# Antibody variants against a HicA family toxin

The target is a bacterial HicA family toxin, part of a type II toxin-antitoxin system. The site is a stretch of β-strands with their adjoining loops, and the binder is an antibody Fv of 226 residues.

Target sequence: MKAADVITSLEGAGWVEVRQAGSHKQFKHPTNPNVVTVPVHGSRDLPIGTLKSIERKSGLTLRP

Starting Fv: VH: QVQLVQSGAEVKKPGASVKVSCKAFGYTFTDHPIHWVRQAPGQGLEWVGWIDPKGGDTNYAQKFQGRVTMTRDTSISTAYMELSRLRSDDTAVYYCARDDWNRLIIDIWGQGTMVTVSS VL: DIQMTQSPSSVSASVGDRVTIACRASESILLFLNWYQQRPGKAPQLLIYAASTLQSGVPSRFSGSGSGTDFTLTINSLQPEDFATYYCQQDLSKPETFGGGTKLEIK

A model of the two together, with the target as the first chain:
């Protein structure tokens, strides 16, 4: 799953990009106190461990 | 123990520059951005900007754009803020503060550096 | 820029009192509001982040509430070490901005 697709899903669930530091975009949510970090390295798929971390912190299901 | 230790007080004349250092202890310096915040005597807190020590990327408040430069030396875990063309209203305590990358909040502050600008 | 307004600017209270400090944002900052305590001559210290989450080591007599534009910090059963200046701060957008502070003085 690509970073752009993950970001679209996060934004659709109310996550707001609040910072970009280098190749990383960072997101906050109005009711979830966690922070989600998405590494953006062109159009490459995110590593599975990174995707699982994003799912855990966001509570989203990003993989079918 | 996580700690930020700043350089000592400075007295400067108007028009000069000052460079304040901020050395990090007890954590991986390149993992966490550093904010700079100032406080004029008897006044509140004013955000100056921040630096990401990994790549050196910076973001400055518009008020300071063109006068402030934030740098770092990763080999000694130290961040710097340089403010040029000093004016008397730049007299303040300047704090460095760590941004916890995992929470995106300022969690640890340095002890502050008093910069006095007088003619 | 998002303006942060604190009220009152100062308050006198006694040990054991309950104190409430208000912070208002000029536009919605969701829950992205932090509270700091600054004792005289010291650097600020984080008390509360994400509007209501206590920083590790902060006594439970401190609490935060609110979302959107209106936030409060409450101190129950005031202790001698709580006499300080308190600042709110938004971290939704740059520049990150602070309230003007509320000085809590011993009566």
């Amino acid at each position: 799953m690509k970073a752009a697709d993950v970001i679209t899903s996060l934004e659709g669930a109310g996550w707001v990009e609040v910072r970009q530091a280098g190749s990383h975009k960072q997101f906050k949510h109005p009711t979830n106190p966690n922070v989600v970090t998405v590494p953006v390295h062109g159009s490459r798929d995110l590593p599975i461990g990174t995707l699982k971390s994003i799912e855990r912190k966001s509570g989203l299901t990003l993989r079918p | 123990q996580v700690q930020l230790v700043q350089s000592g007080a400075e007295v400067k004349k108007p028009g000069a520059s000052v460079k304040v250092s901020c050395k990090a202890f007890g954590y991986t310096f390149t993992d966490h951005p550093i904010h700079w915040v100032r406080q004029a005597p008897g006044q509140g807190l004013e955000w100056v900007g921040w630096i990401d020590p990994k790549g050196g990327d910076t973001n400055y408040a518009q008020k300071f754009q063109g006068r402030v430069t934030m740098t770092r030396d990763t080999s000694i875990s130290t961040a710097y803020m340089e403010l040029s063309r000093l004016r008397s209203d730049d007299t303040a305590v300047y704090y460095c503060a760590r941004d916890d990358w995992n929470r995106l909040i300022i969690d640890i502050w340095g002890q502050g550096t008093m910069v006095t600008v007088s003619s | 820029d998002i303006q942060m307004t604190q009220s009152p600017s100062s308050v006198s209270a006694s040990v054991g009192d309950r104190v409430t400090i208000a912070c208002r944002a000029s536009e919605s900052i969701l829950l992205f509001l932090n509270w700091y305590q600054q004792r005289p001559g010291k650097a600020p210290q984080l008390l509360i982040y994400a509007a209501s989450t206590l920083q590790s080591g902060v006594p439970s007599r401190f609490s935060g509430s609110g979302s959107g534009t209106d936030f409060t910090l409450t101190i129950n059963s005031l202790q001698p070490e709580d006499f300080a200046t308190y600042y709110c701060q938004q971290d939704l957008s740059k520049p990150e901005t602070f309230g003007g502070g509320t000085k809590l003085e011993i009566k």

On the target, V16 through A21, Q26 and K28 lie in strands, while G22, H29, P30, P33 and V35 lie in loops. Numbering is sequential along each chain and follows no antibody convention. Every structure and binding outcome here is predicted by computation, and none is measured. Each variant is compared with its parent, the best design at that point.

## CDR-L3, CDR-H1 and CDR-L1

Entry — light-chain D91→W, binder against the target: a predicted regression from the parent. In the starting design, this CDR-L3 aspartate forms a salt bridge with target K28. The tryptophan variant cannot be placed on the target with confidence, so its contacts are unknown. A likely cause is that the lysine loses its charged partner, and the bulky ring may also be hard to fit. The starting design remains the parent.

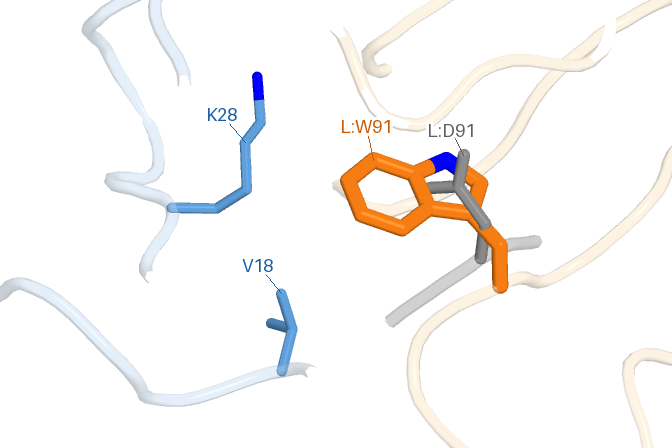
Light-chain D91→W is shown near target V18 and K28, with the old side chain gray, the new one orange and the target residues blue. In every panel, a dashed line is a polar contact in that particular model; the text follows the consensus of the predictions, so the two can differ.

The heavy-chain P33→M / light-chain L31→N variant outperforms the parent in predicted binding. In CDR-H1, the proline only grazes target R19, whereas the longer methionine rests against R19 and A21. In CDR-L1, asparagine keeps the leucine's contact with target P30 and adds a hydrogen bond to its backbone, which a hydrocarbon side chain cannot do.

Elsewhere, light-chain F32 gains contact with target V16 and V18, and light-chain K94 no longer sits close to the like charge of target R19. Heavy-chain W50 loses its packing against target R19, and heavy-chain L104 loses a backbone hydrogen bond to target K28. The benefit cannot be assigned to either replacement alone, and both are carried forward.

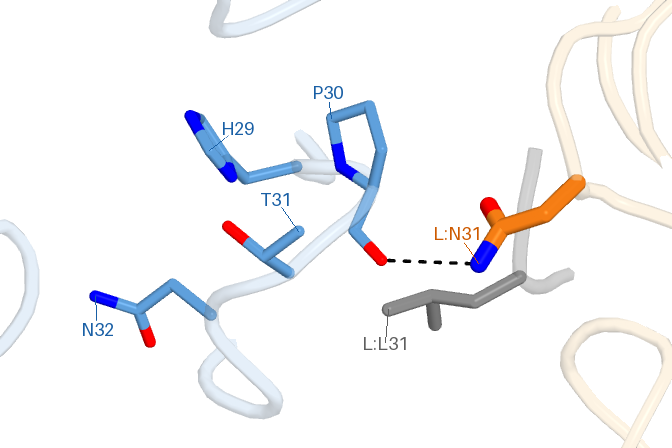
Light-chain L31→N is shown beside target H29, P30, T31 and N32.

## CDR-H3 and the strands

When heavy-chain W101→S is introduced into the parent, predicted binding is improved. The tryptophan lies against target Q26, while the serine only brushes target V35. The backbone hydrogen bond between heavy-chain L104 and target K28 returns. One reading is that removing the large ring lets CDR-H3 settle against the strand, which is worth more than the ring's own contact. The serine is carried forward.

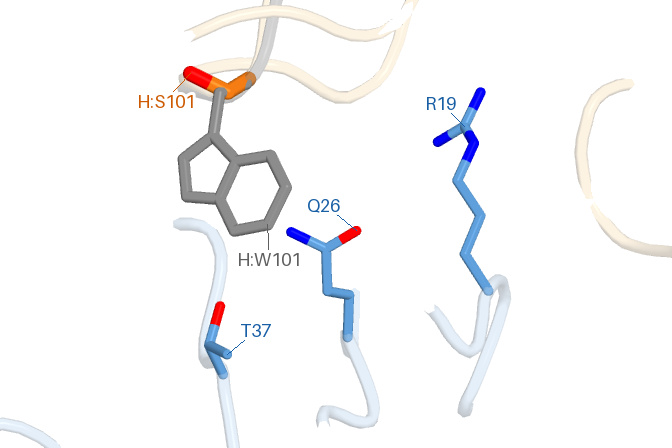
Heavy-chain W101→S is shown with target R19, Q26 and T37.

Entry — heavy-chain D99→N / N102→V, binder against the target: a large predicted regression from the parent. Heavy-chain D99 forms a salt bridge with target R19, and heavy-chain N102 makes only glancing contact with target P33 and V35. The variant has no reliable bound arrangement. Asparagine keeps roughly the shape of aspartate without its charge, so loss of the salt bridge is a plausible cause, but the valine may contribute too. Neither replacement is kept.

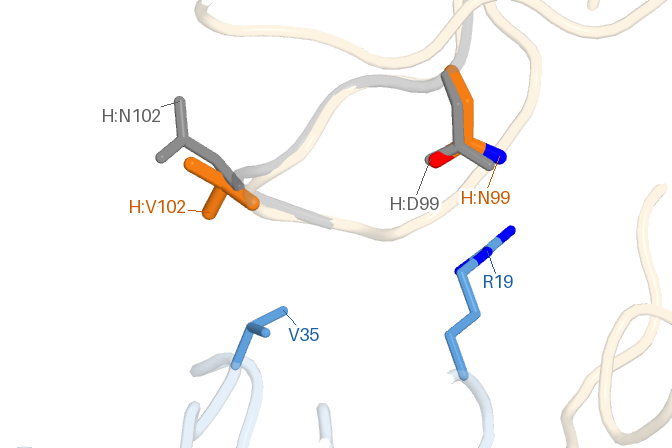
Heavy-chain D99→N / N102→V is shown near target R19 and V35, with the variant laid onto the parent's pose.

## The light chain around target K28 and P30

The light-chain D91→L variant underperforms the parent in predicted binding by a wide margin. The salt bridge to target K28 disappears, and the leucine only skims target V18 and R19. Leucine is much nearer to aspartate in size than tryptophan is, yet both lose ground. That points to the missing carboxylate, more than to bulk, as their shared problem. The parent keeps its aspartate.

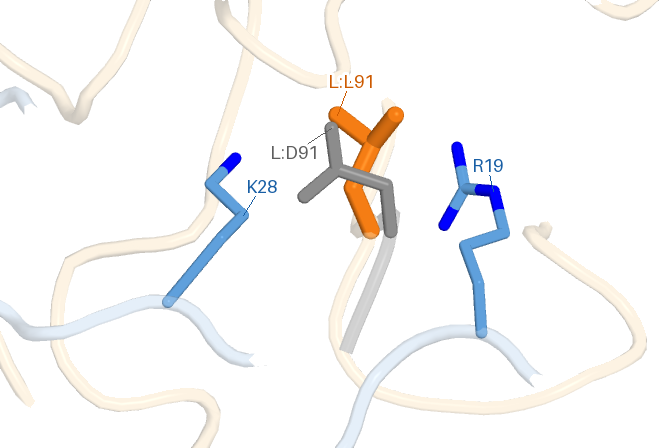
Light-chain D91→L is shown with target R19 and K28.

When light-chain L30→N / F32→K is introduced, predicted binding is greatly weakened. In the parent's CDR-L1, L30 leans on target P30, and F32 lies across target V16, V18, K28, H29 and P30. The variant's placement is too uncertain to give new contacts. Polar side chains probably cover this partly hydrophobic patch poorly, and the lysine would bring positive charge toward target K28. The effects cannot be separated, and the pair is dropped.

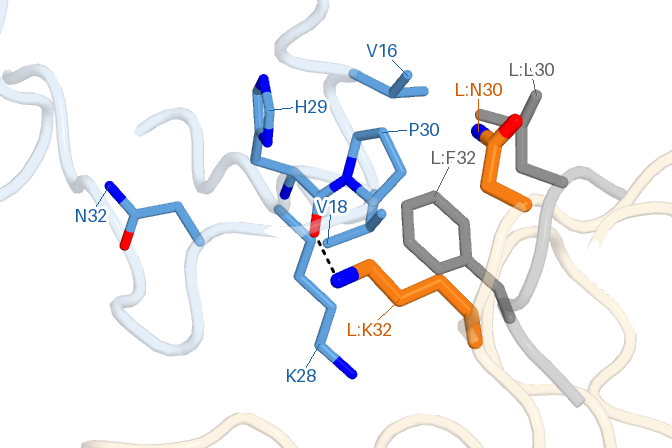
Light-chain L30→N / F32→K is shown with target V16, V18, K28, H29, P30 and N32.

## CDR-H3 and CDR-H2

Entry — heavy-chain I105→Y, binder against the target: a computed regression from the parent. This CDR-H3 isoleucine has only marginal contact with target K28, and the tyrosine finds no consistent partner on the target. Nearby, heavy-chain R103 gains a hydrogen bond to the backbone of target P33. These contacts do not explain the decline. Isoleucine stays.

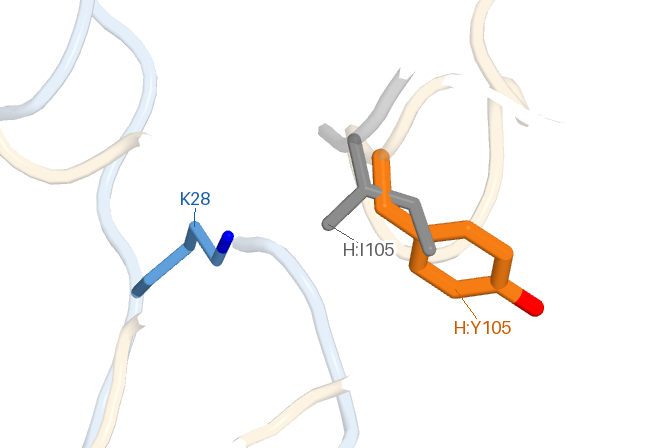
Heavy-chain I105→Y is shown near target K28.

The heavy-chain W50→Y / L104→D variant falls far short of the parent in modelled binding. In this parent, W50 of CDR-H2 only grazes target Q20. Heavy-chain L104 is much more engaged, nestling among target R19, Q26, K28 and V35, with backbone hydrogen bonds to R19 and K28. No trustworthy pose emerges for the variant.

An aspartate might seem suited to such basic neighbours, but arginine and lysine also have long hydrocarbon stems, which leucine can cover without the cost of burying a charge. Losing that packing may explain the result, although the tyrosine could share responsibility. Neither replacement is kept.

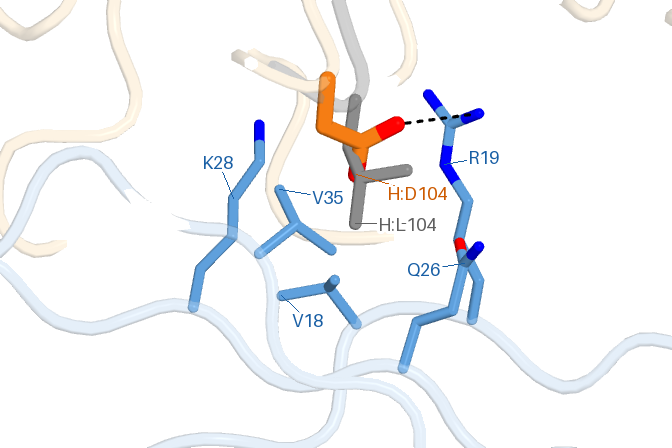
Heavy-chain L104→D is shown among target V18, R19, Q26, K28 and V35.

## Around target V18 to G22

When light-chain K94→E is introduced, computed binding is improved. The CDR-L3 lysine has no persistent target contact in the parent, and the glutamate only just reaches target V18 and R19, without a salt bridge. The gain may come from removing a long, positively charged side chain from the neighbourhood of target R19. The glutamate is carried forward.

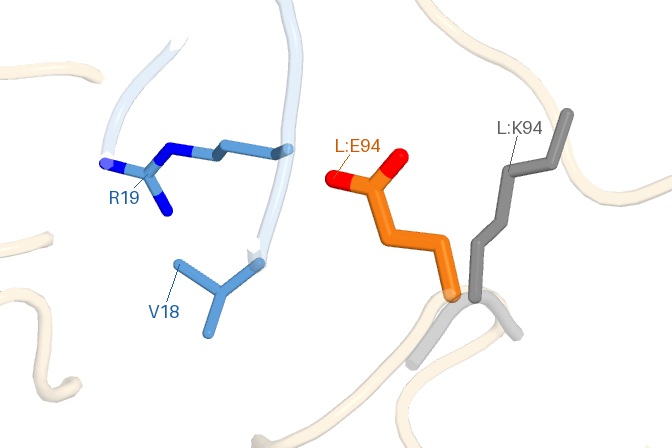
Light-chain K94→E is shown with target V18 and R19.

Entry — heavy-chain W50→V, binder against the target: a steep predicted regression from the parent. The tryptophan now rests against target A21, while the much shorter valine holds no stable contact. Heavy-chain M33 also loses its packing against target R19. Heavy-chain D52 picks up target A21, and heavy-chain L104 gains contact with target V18 and a backbone hydrogen bond to target R19, but these do not compensate. The ring may both fill space and support its neighbours. Tryptophan stays.

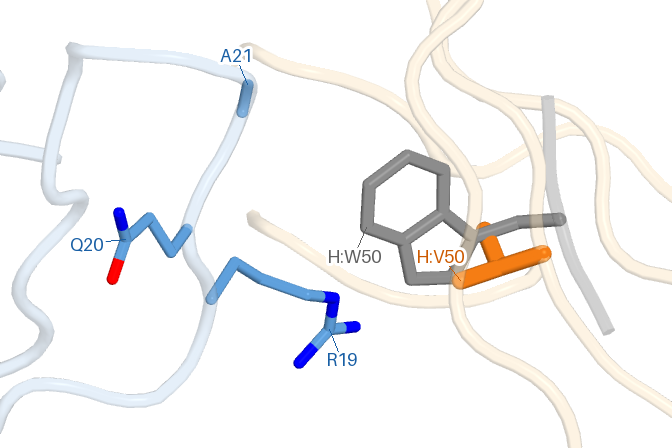
Heavy-chain W50→V is shown beside target R19, Q20 and A21.

The heavy-chain D57→N / light-chain N31→E variant is predicted to underperform the parent. The CDR-H2 aspartate hydrogen-bonds to the backbone of target G22, whereas its replacement merely brushes target A21 and G22. On the light chain, glutamate still lies against target P30 but lacks the asparagine's hydrogen bond to that backbone. Either lost bond could account for the decline, since such bonds need the right donor or acceptor at the right distance. The parent is unchanged.

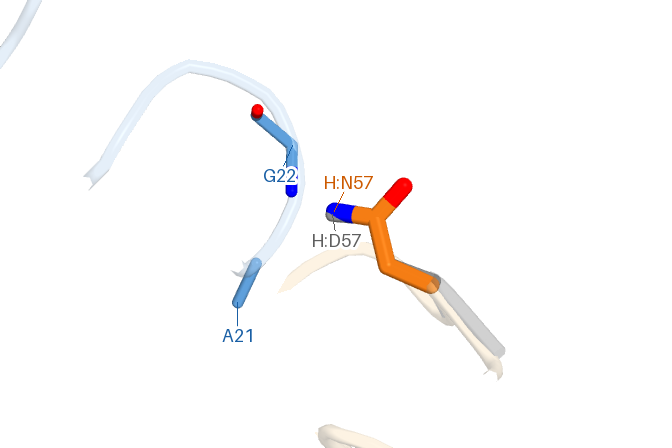
Heavy-chain D57→N is shown with target A21 and G22.

## Around target K28 to V35

When heavy-chain R103→W is introduced, predicted binding is sharply weakened. The CDR-H3 arginine makes light contact with target K28 and V35. Tryptophan settles against target P33 and forms a backbone hydrogen bond to target K28, while heavy-chain L104 loses its own bond to that residue and gains contact with target R19. Light-chain E94 and E96 gain salt bridges to R19 as well.

The contacts look richer and do not readily explain so large a drop, though the shifted backbone bond may signal a less favorable CDR-H3 conformation. Arginine stays.

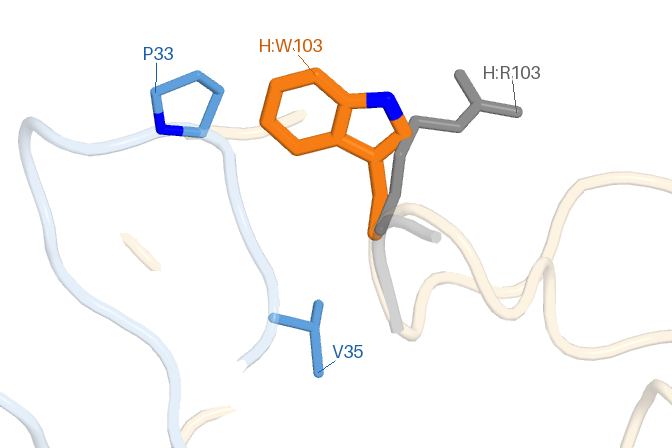
Heavy-chain R103→W is shown near target P33 and V35.

Entry — light-chain F32→R, binder against the target: a major predicted regression from the parent. The phenylalanine covers target V16, K28, H29 and P30, and the arginine variant cannot be positioned reliably. This time the position changes alone, so the loss can be traced to it. Together with the earlier lysine-containing variant, it suggests that the patch prefers a flat, nonpolar ring to a flexible cation. The replacement is dropped.

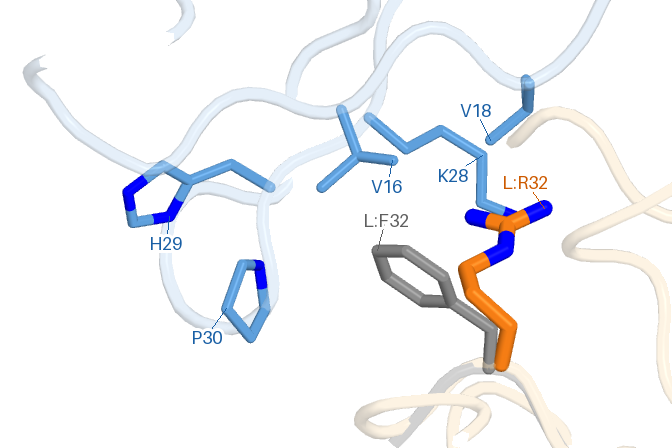
Light-chain F32→R is shown with target V16, V18, K28, H29 and P30, with the variant laid onto the parent's pose.

## The binder loops beside target R19 and P30

The light-chain E94→Y variant substantially underperforms the parent in computed binding. Where glutamate only skirts target V18 and R19, tyrosine lies against R19 and hydrogen-bonds to it. Heavy-chain L104 also gains contact with that arginine. The new contacts do not account for the loss, although a large ring may be costly to accommodate here. Glutamate stays.

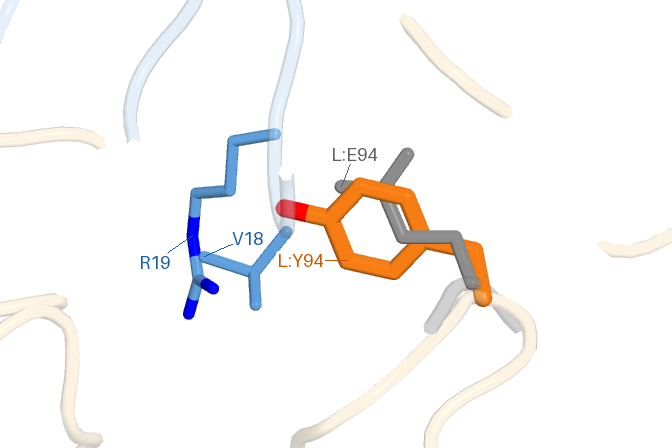
Light-chain E94→Y is shown beside target V18 and R19.

When heavy-chain M33→S is introduced, predicted binding is left essentially unchanged. Methionine rests on target R19, and serine scarcely reaches it. However, heavy-chain W50 moves into contact with that arginine, and light-chain E94 and E96 form salt bridges to it. These residues may make up for the shorter side chain, so the methionine appears dispensable in this setting. With no clear gain, the parent keeps it.

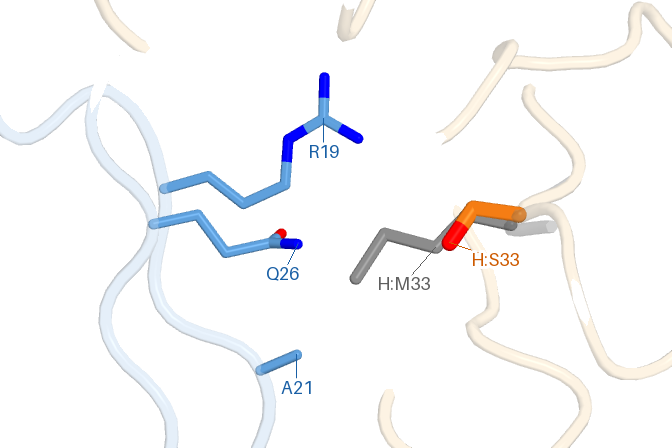
Heavy-chain M33→S is shown with target R19, A21 and Q26.

Entry — light-chain N31→F, binder against the target: a large modelled regression from the parent. Phenylalanine contacts target H29 and P30 but cannot make the asparagine's hydrogen bond to the P30 backbone. Its neighbour, light-chain F32, loses contact with those same residues, while heavy-chain R103 gains a backbone hydrogen bond to target K28. The new ring seems to compete with the existing one for the same surface. Asparagine stays.

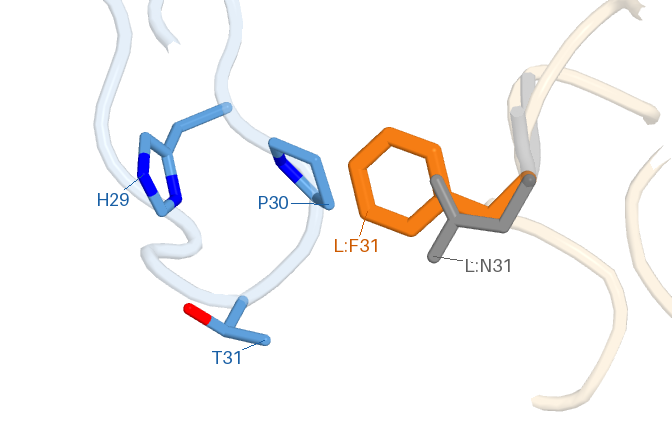
Light-chain N31→F is shown beside target H29, P30 and T31.

The light-chain E94→A variant parallels the parent in predicted binding. The glutamate's faint contact with target V18 and R19 goes, and alanine makes no lasting contact of its own. Target R19 gains packing from heavy-chain L104 and a salt bridge from light-chain E96. Heavy-chain D52 takes over from W50 at target A21, and light-chain L92 leaves target V16.

Since alanine does about as well as glutamate, the earlier gain at this position probably owes more to removing lysine than to adding an acid. The parent is retained.

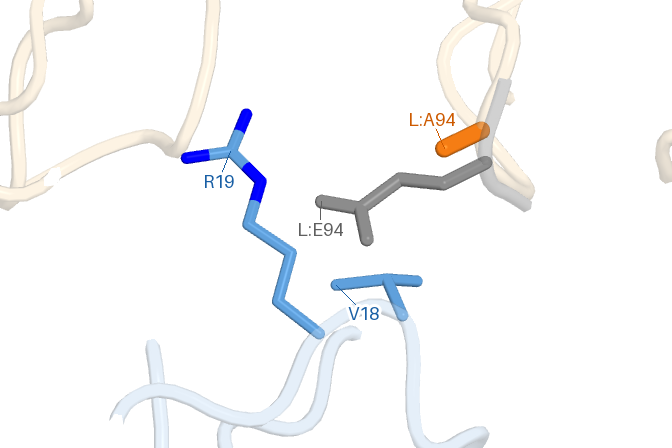
Light-chain E94→A is shown with target V18 and R19.

## The whole interface

The best design of the series carries heavy-chain P33→M / W101→S and light-chain L31→N / K94→E. Its predicted binding is far better than that of the starting design, and its interface is modelled with confidence.

Final Fv: VH: QVQLVQSGAEVKKPGASVKVSCKAFGYTFTDHMIHWVRQAPGQGLEWVGWIDPKGGDTNYAQKFQGRVTMTRDTSISTAYMELSRLRSDDTAVYYCARDDSNRLIIDIWGQGTMVTVSS VL: DIQMTQSPSSVSASVGDRVTIACRASESILNFLNWYQQRPGKAPQLLIYAASTLQSGVPSRFSGSGSGTDFTLTINSLQPEDFATYYCQQDLSEPETFGGGTKLEIK

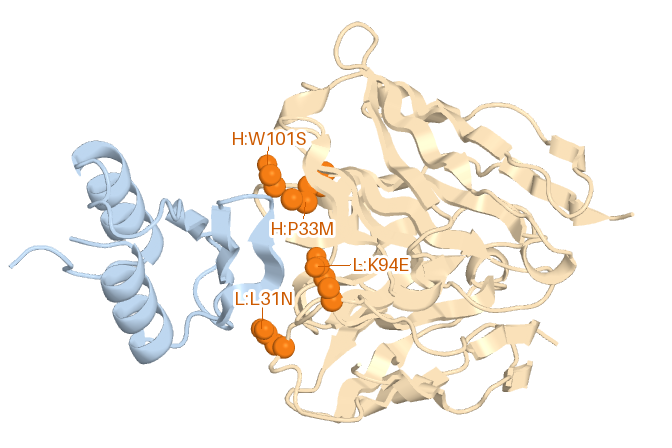
The final complex is shown with the target pale blue, the binder pale orange and the side chains that differ from the start as orange spheres.

The predictions favor a binder that meets the target's basic strand residues with well-placed carboxylates: light-chain D91 at target K28, and heavy-chain D99 at target R19. They also favor nonpolar cover around those pairs, with aromatic light-chain F32 over target V16, K28, H29 and P30, large heavy-chain W50 at target A21, and aliphatic heavy-chain L104 against target Q26, K28 and V35. Short polar side chains suit the target's loop backbone, with light-chain N31 bonding to P30 and heavy-chain D57 to G22. The case for heavy-chain D57, D99 and L104 is less firm, because each changes only alongside another replacement.

Other positions appear to need little contact. Serine is favored over tryptophan at heavy-chain 101, methionine or serine serves at heavy-chain 33, and glutamate or alanine serves at light-chain 94. The predictions disfavor hydrophobic replacements at light-chain 91, positive charge at light-chain 32 or 94, and the aromatic replacements tried at light-chain 31 and 94 and heavy-chain 103 and 105, even where those rings add contacts.